The target was a ParE-like toxin from a type II ParDE toxin-antitoxin system of Pasteurellaceae.

Target sequence: MIKVLVSPKVIKLINDYAIQLSKFSGYSETGLNFKKQCFQKIESLILFPERCRQYTNYTDFRELIVGDFLILYRYEEKSKTVYVANMKNAKQKNYKN

Starting nanobody, numbered sequentially along the chain: QVQLVESGGGSVQAGGSLRLSCAASGSFFGVVFFGWFRQAPGKEREGVAALTLDGRDRYYADSVKGRFTVSLDNAKNTVYLQMNSLKPEDTALYYCAAMRPLNQNPTAREFEFYWGQGTQVTVSA

Backbone model:
């Protein structure tokens, strides 16, 4: 049975980004739909934990795309566990990378 | 609980098509996805396609994108897998599955799978 562990950091980021999206659009539904989409896509990793492309130079991490954001996770086959570890804005500039 | 019965498997030549059916019955309480998995000899079971219970969001393994389509007929409680442009590497025992969360903990998600008996698909060169 596959398990999904979502870090508290990612839970907070999802909520914070949802608030920002609703403020930008002027509609609370925008953020609520974004949160729903994030969790639904995270849950889909139970079905296809290795379907997403690898994240840059970290070969055990993969990118789950939700709108303009990337949810970063890894799958440990030995324990059959998905670890959802981080989240970032895909359009964020990164001068050191 | 939910019960799943697959049908529609068989033998075809490469380039052919098959449509698998999964008749679902019983209680769907808590089910969030229906999906198709497959297992080839000597390999682990892998996900092929899935959809949300309302049939609106669909997910595919990269190896089948553009060739396979998953769908739901709510009137018949039946999940379909339309398989086109079949390749020998698609040869496998195909399982229908329903996925239900075991808990409500947002940080530690656990899920239960309900499986059908499987239907064999064989694609010859």

Every structure and binding effect described here was computed, and none was measured.

The first step, Leu53Arg + Ala108Val + Glu110Gln, was predicted to be strongly beneficial. In the binder's CDR3, Ala108 had only grazed Val4 and Leu5 on a strand of the target, whereas the larger valine packed against Leu5, a plausible hydrophobic gain. Gln110 kept the glutamate's contact with target Lys3, and CDR2 position 53 had no steady contact before or after. The credit could not be divided, and all three edits entered the template, the running best on which later edits were made.

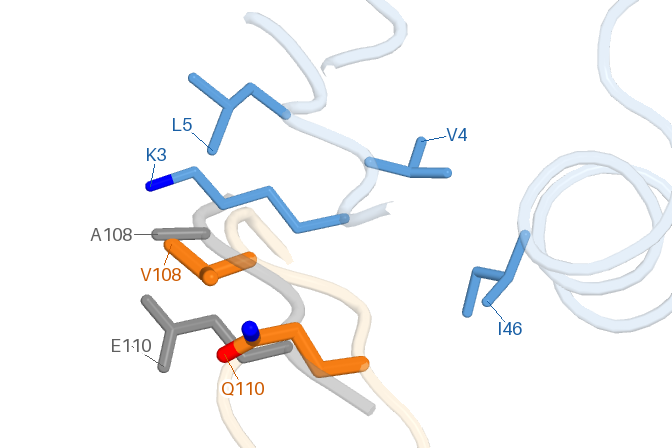
Glu110Gln and Ala108Val beside target Lys3, Val4, Leu5 and Ile46, with old side chains in gray, new ones in orange and target residues in blue. In every panel, a dashed line is a polar contact in that particular model; the description keeps to bonds found in a majority of the models.

Next came Val108Glu + Phe113Tyr, both in CDR3, and the pair was predicted to be deleterious. Glu108 still touched target Leu5 and reached Lys3, but formed no salt bridge that might repay placing a charge beside a leucine. Tyr113 kept the phenylalanine's contact with target Met1 and lost Leu47, as did the binder's Phe111. The template stayed as it was.

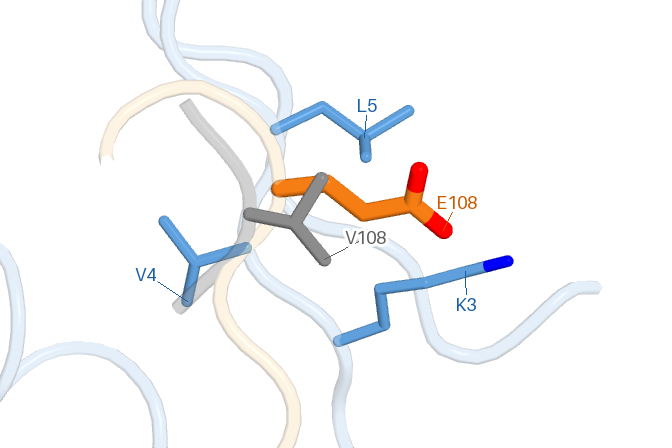
Val108Glu with target Lys3, Val4 and Leu5.

For Phe34Leu + Ala50Asn + Thr107Ala, the predicted effect was strongly deleterious. CDR1 position 34 had no steady contact either way. In CDR3, Ala107 kept the backbone hydrogen bond to target Val6 but gave up the threonine's contact with Ile11. In CDR2, position 50 moved from target Phe48 to Leu47, while the binder's Phe111 and Phe113 both lost Leu47. A polar amide may have disturbed that hydrophobic patch, though this step alone could not show it.

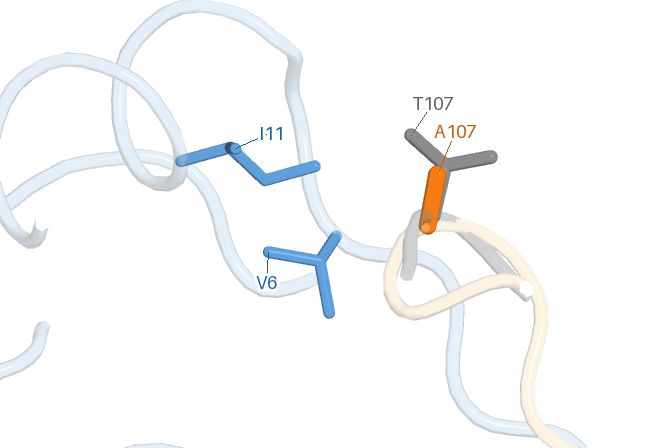
Thr107Ala with target Val6 and Ile11.

Ala50Val + Arg56Leu + Asp57Leu, all in CDR2, was predicted to be deleterious. Val50 touched both Leu47 and Phe48 of the target, and position 56 remained without a steady partner. Leu57 traded the aspartate's hydrogen bond to target Gln40 for packing against Lys41. The binder's Thr52 also lost Gln40, and its Ala61 lost Phe48. The added hydrophobic bulk apparently did not make up for these losses.

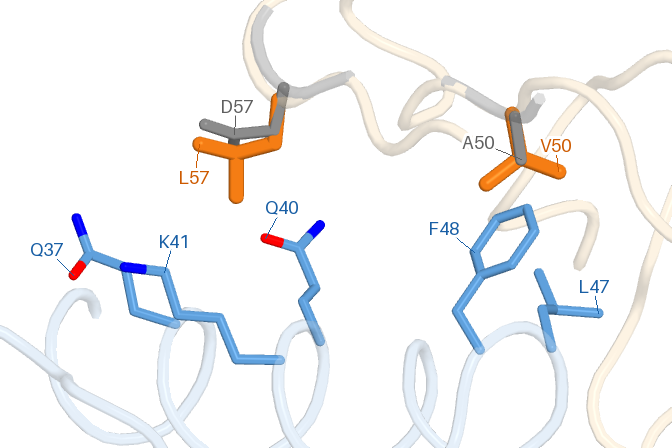
Ala50Val and Asp57Leu among target Gln37, Gln40, Lys41, Leu47 and Phe48.

Phe34Leu + Thr107Ala, this time with Ala50 left alone, was predicted to be beneficial and joined the template. Leu34 again made no steady contact. Ala107 held the bond to target Val6, which needs only backbone atoms, and although it lost Ile11, the neighboring Pro106 gained target Phe39. Which edit helped was unclear. The comparison with the third step was more telling: those two designs differed only by Ala50Asn, which singled out the asparagine as the cause of that predicted loss.

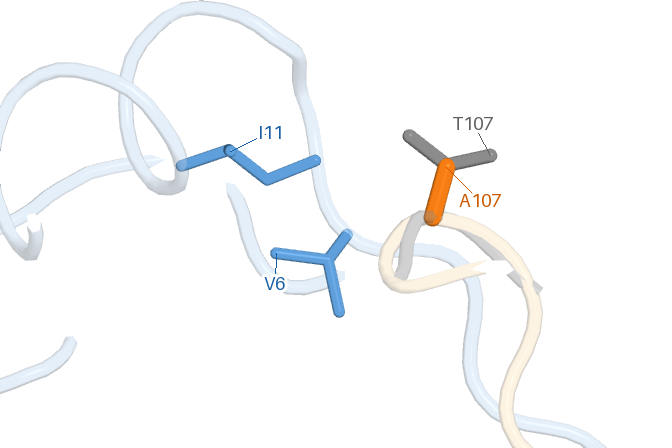
Thr107Ala next to target Val6 and Ile11.

The following step, Phe28Leu + Ala50Asn, was predicted to be strongly deleterious. Neither residue at CDR1 position 28 had a steady contact. Ala50 now only brushed target Leu47 and Phe48, while Asn50 pressed on Leu47, and once more the binder's Phe111 lost that leucine. Pro106 and Arg109 in CDR3 also lost packing on target Ile11 and Val4, respectively. The repetition suggested that asparagine was a poor fit beside this nonpolar surface.

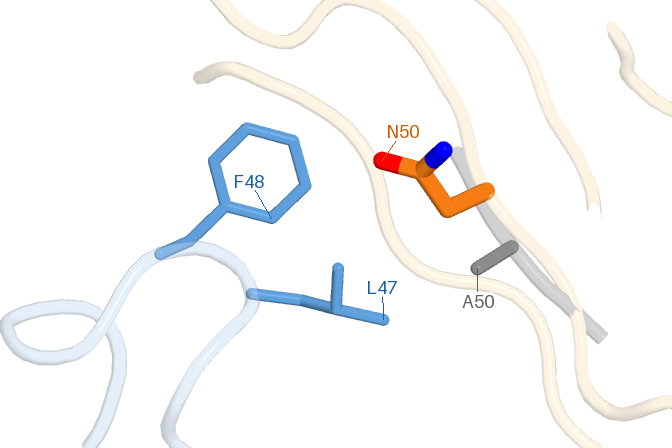
Ala50Asn facing target Leu47 and Phe48.

Two serines in CDR3, Pro106Ser + Val108Ser, had a strongly deleterious predicted effect. Pro106 had lain against target Ile11 and Phe39, and serine retained only Ile11. Ser108 barely reached the target strand where valine had packed on Leu5. Small polar side chains offer little to such hydrophobic partners, and removing the proline may also have loosened the loop.

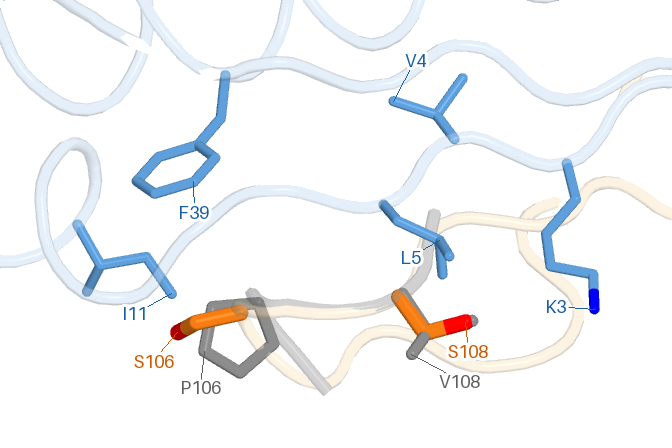
Pro106Ser and Val108Ser with target Lys3, Val4, Leu5, Ile11 and Phe39.

Pro106Leu + Phe111Leu, also in CDR3, was predicted to be neutral. Leu106 preserved the proline's contacts with target Ile11 and Phe39. Leu111 kept the phenylalanine's contacts with Ile46 and Leu47 on the target helix, dropping only Glu43. Nonpolar replacements thus seemed tolerable at both positions, but without a gain the template was unchanged.

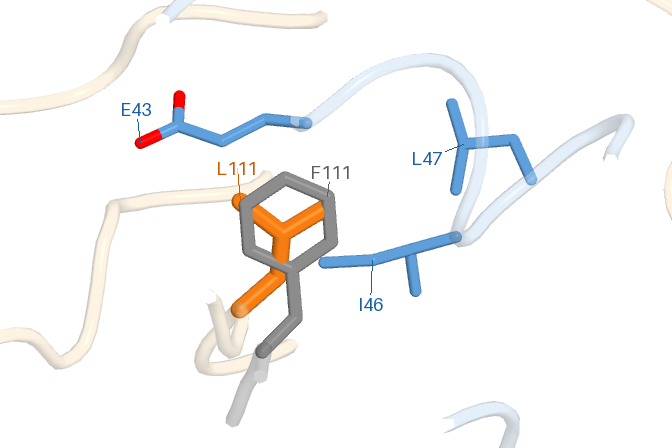
Phe111Leu against target Glu43, Ile46 and Leu47.

The combination Phe111Leu + Phe113Tyr was predicted to be beneficial, and both edits were carried forward. Leu111 again packed on target Ile46 and Leu47 and let go of Glu43. Tyr113 lay against target Met1 and Leu47, just as phenylalanine had. In the second step, on an earlier template and alongside Glu108, tyrosine had lost Leu47, so its fit appeared to depend on its surroundings. With no new contact formed, the interface offered no clear explanation for the gain.

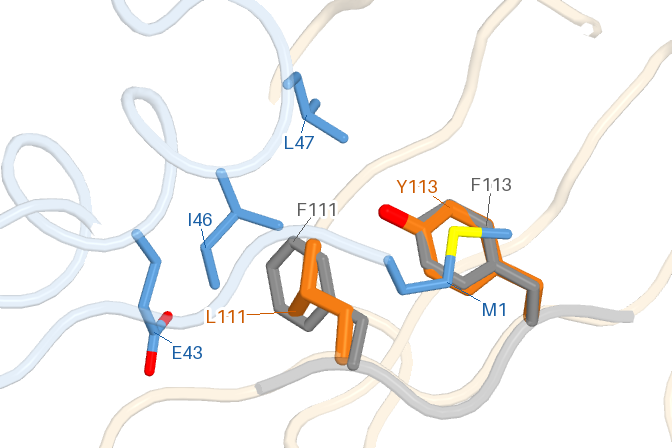
Phe111Leu and Phe113Tyr with target Met1, Glu43, Ile46 and Leu47.

Phe33Ile + Asp57Glu + Tyr113Leu was predicted to be strongly deleterious. In CDR1, the ring of Phe33 had spanned Gln40, Glu43, Ser44 and Leu47 along the target helix, whereas isoleucine reached only Glu43. Leu113 kept target Met1 but lost Leu47, which also slipped away from the binder's Leu111. Glu57 formed a salt bridge with target Lys41, which the shorter aspartate had hardly touched. That new charge pair seemed unable to offset the loss of two aromatic rings.

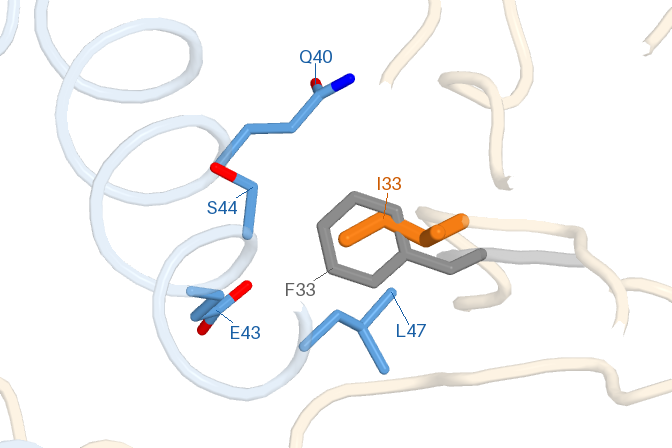
Phe33Ile beside target Gln40, Glu43, Ser44 and Leu47.

With Asp57Asn + Val108Asn, the prediction was again strongly deleterious. Position 57 stayed at the fringe, grazing target Gln40 instead of Lys41. Asn108 still touched target Leu5, but an amide is costly to strip of water, and a leucine side chain offers no hydrogen bond in return. The binder's Tyr113 also lost target Leu47, while its Trp115 picked up Met1. A contact could evidently persist even when its chemistry was a poor match.

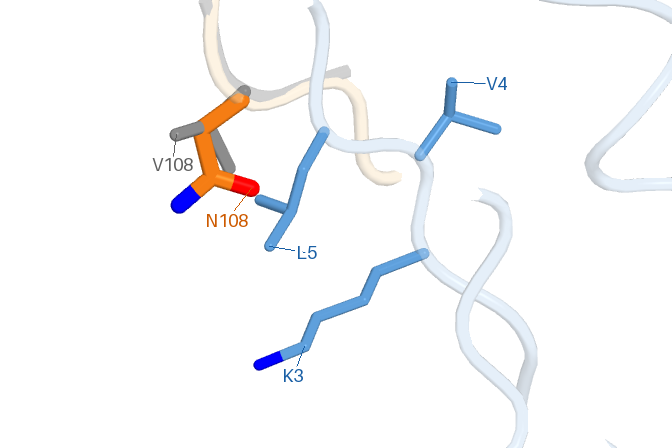
Val108Asn with target Lys3, Val4 and Leu5.

The step Tyr59Phe + Pro106Leu + Ala107Gly was predicted to be deleterious. In CDR2, Phe59 matched the tyrosine's packing on target Ser44, Phe48 and Arg51. Leu106 kept target Ile11 and Phe39, and Gly107 kept the backbone bond to Val6. Elsewhere, the binder's Gln110 lost target Lys3, while its Arg109 gained Val6 and Phe39. These shifts did little to explain the result, although glycine might have made the loop too flexible.

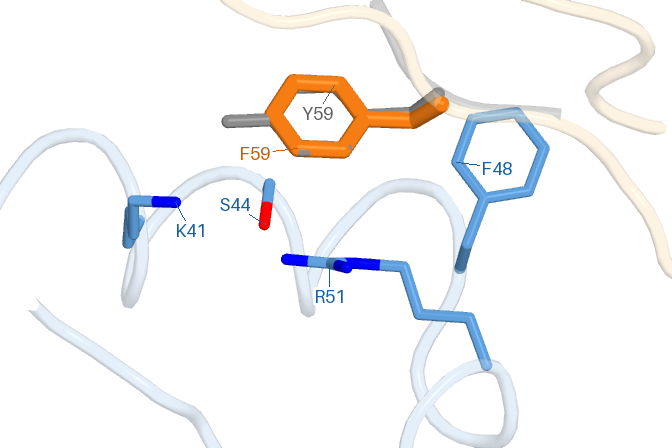
Tyr59Phe with target Lys41, Ser44, Phe48 and Arg51.

Then came Phe33Ile + Arg109Lys, predicted to be strongly deleterious. Isoleucine again covered little of the target helix, this time only Leu47. In CDR3, Arg109 had combined a backbone hydrogen bond to target Val4 with packing on Val4 and Glu43 and a salt bridge to Glu43. Lysine kept the Val4 interactions and touched Phe39, but lost Glu43 altogether. Positive charge alone apparently did not replace arginine's reach and broad guanidinium group, though the two edits could not be separated.

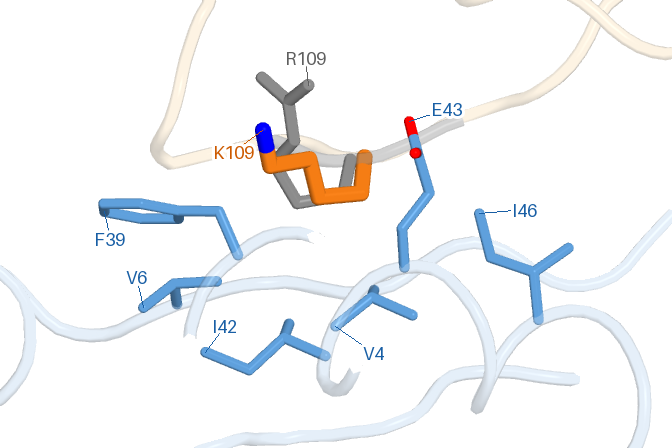
Arg109Lys among target Val4, Val6, Phe39, Ile42, Glu43 and Ile46.

A strongly deleterious effect was also predicted for Ala50Lys + Arg109Asn. No reliable binding pose emerged, so the new contacts were unknown. Judging from the template, lysine would bring a long, charged chain next to target Leu47 and Phe48, and the short, uncharged asparagine could not form the salt bridge to Glu43.

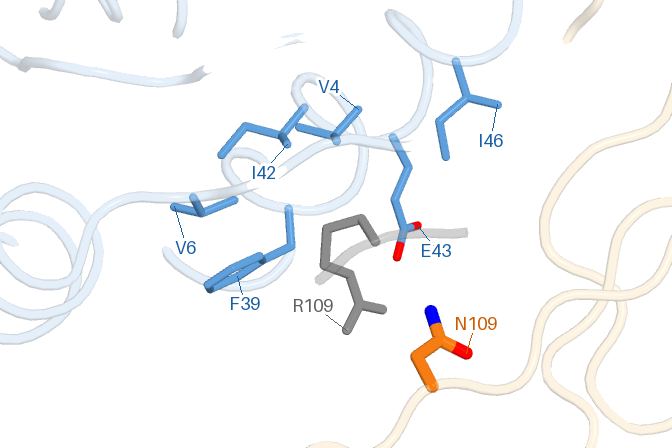
Arg109Asn, laid onto the template's pose, near target Val4, Phe39, Glu43 and Ile46.

Tyr59Ser + Arg109Glu was likewise predicted to be strongly deleterious, and its placement on the target was uncertain. Serine removed the ring that had rested on target Ser44, Phe48 and Arg51. Glutamate at 109 would face target Glu43, presumably turning an attraction into a repulsion. Either change might have been enough.

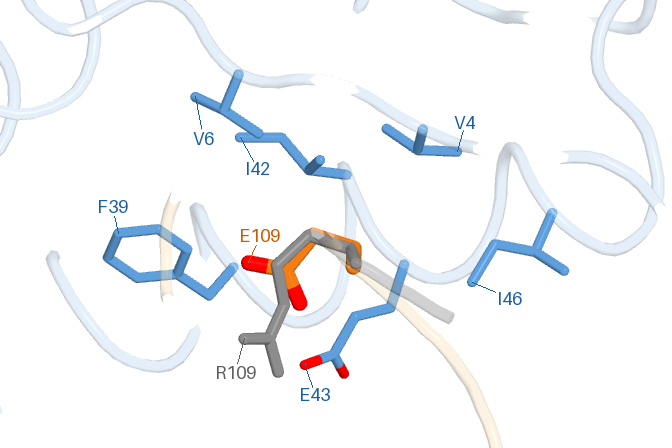
Arg109Glu near target Val4, Phe39, Glu43 and Ile46.

The pair Phe33Ser + Ala107Phe was predicted to be strongly deleterious. Ser33 gave up the phenylalanine's broad contact with the target helix and only skimmed Leu47. Phe107 kept the backbone bond to target Val6 and added packing on Pro8 and Ile11, although the binder's Pro106 lost Ile11. A ring gained at 107 did not appear to compensate for the ring lost at 33.

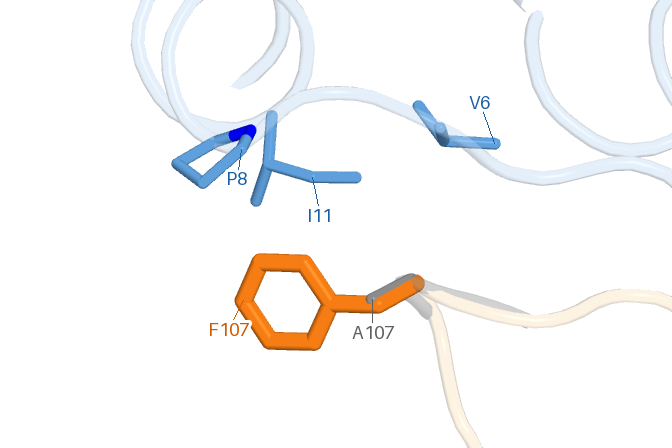
Ala107Phe with target Val6, Pro8 and Ile11.

For Ala50Ser + Arg109Asn + Tyr113Arg, the predicted outcome was strongly deleterious, with no trustworthy pose to inspect. In the template's geometry, these edits would place a hydroxyl beside target Leu47 and Phe48, remove the salt bridge to Glu43, and put a charge where a ring had covered Met1 and Leu47. Every design that dropped Arg109 had fared far worse, though always in the company of other edits.

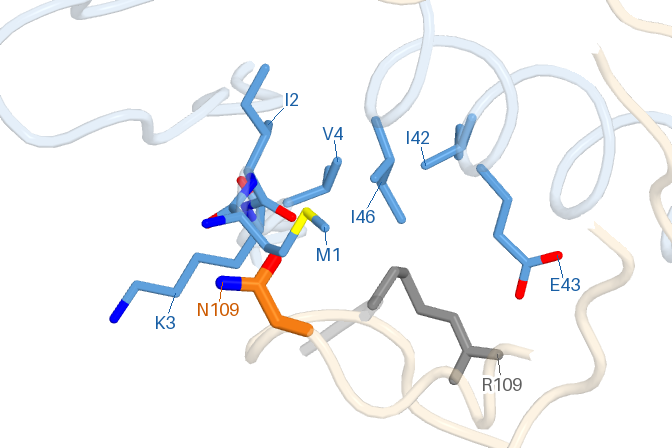
Arg109Asn, laid onto the template's pose, with target Met1, Lys3, Val4, Glu43 and Ile46.

Val108Asp + Tyr113Lys was predicted to be deleterious. Asp108 remained against target Leu5, while Lys113 lost the tyrosine's packing on Met1 and Leu47 and merely brushed Ile46 and Leu47. The binder's Gln110 also lost target Lys3. Both edits put charges where the partners were hydrophobic, a likely reason for the decline.

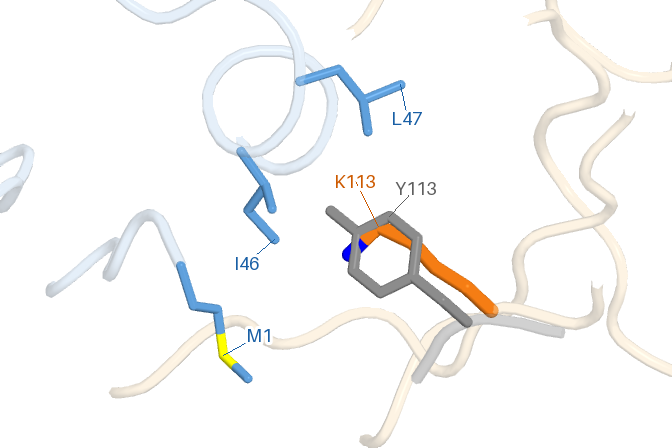
Tyr113Lys with target Met1, Ile46 and Leu47.

The best design overall was therefore the template from the ninth step, carrying Phe34Leu + Leu53Arg + Thr107Ala + Ala108Val + Glu110Gln + Phe111Leu + Phe113Tyr. It was predicted to bind far better than the starting nanobody, with a confidently modelled interface.

Final sequence: QVQLVESGGGSVQAGGSLRLSCAASGSFFGVVFLGWFRQAPGKEREGVAALTRDGRDRYYADSVKGRFTVSLDNAKNTVYLQMNSLKPEDTALYYCAAMRPLNQNPAVRQLEYYWGQGTQVTVSA

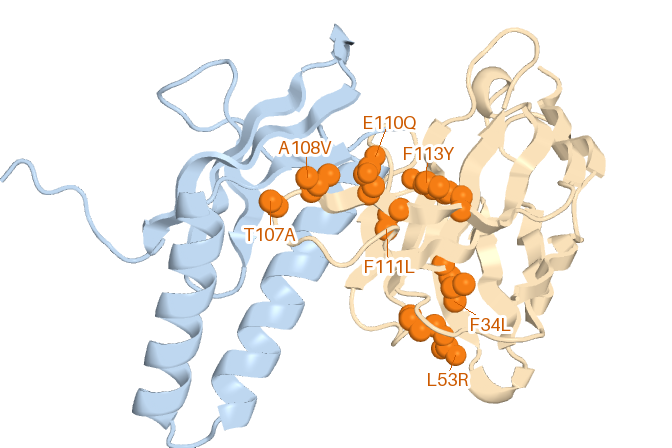
The final complex, with the target in pale blue, the binder in pale orange and side chains that differ from the start as orange spheres.

Taken together, the predictions favored a binder that paired its CDR3 backbone with the target strand, from position 107 to Val6 and from 109 to Val4. Along that loop they favored proline, or perhaps leucine, at 106 against target Ile11 and Phe39, alanine at 107, valine at 108 against Leu5, and arginine at 109 for the salt bridge to Glu43.

On the target helix and the loop after it, they favored broad nonpolar coverage centered on Leu47. The binder supplied this with Phe33 along the helix, Tyr59 on Phe48, Met99 on Leu47, leucine or phenylalanine at 111 on Ile46 and Leu47, and an aromatic ring at 113 on Met1 and Leu47. Its framework Glu44 added a salt bridge to target Lys80, which no edit tested.

The predictions argued against replacing the small Ala50, most clearly with asparagine. They also disfavored polar or charged side chains at 108, giving up the rings at 33, 59 or 113, and replacing Arg109, even with lysine, although these lessons rested on edits made in combination.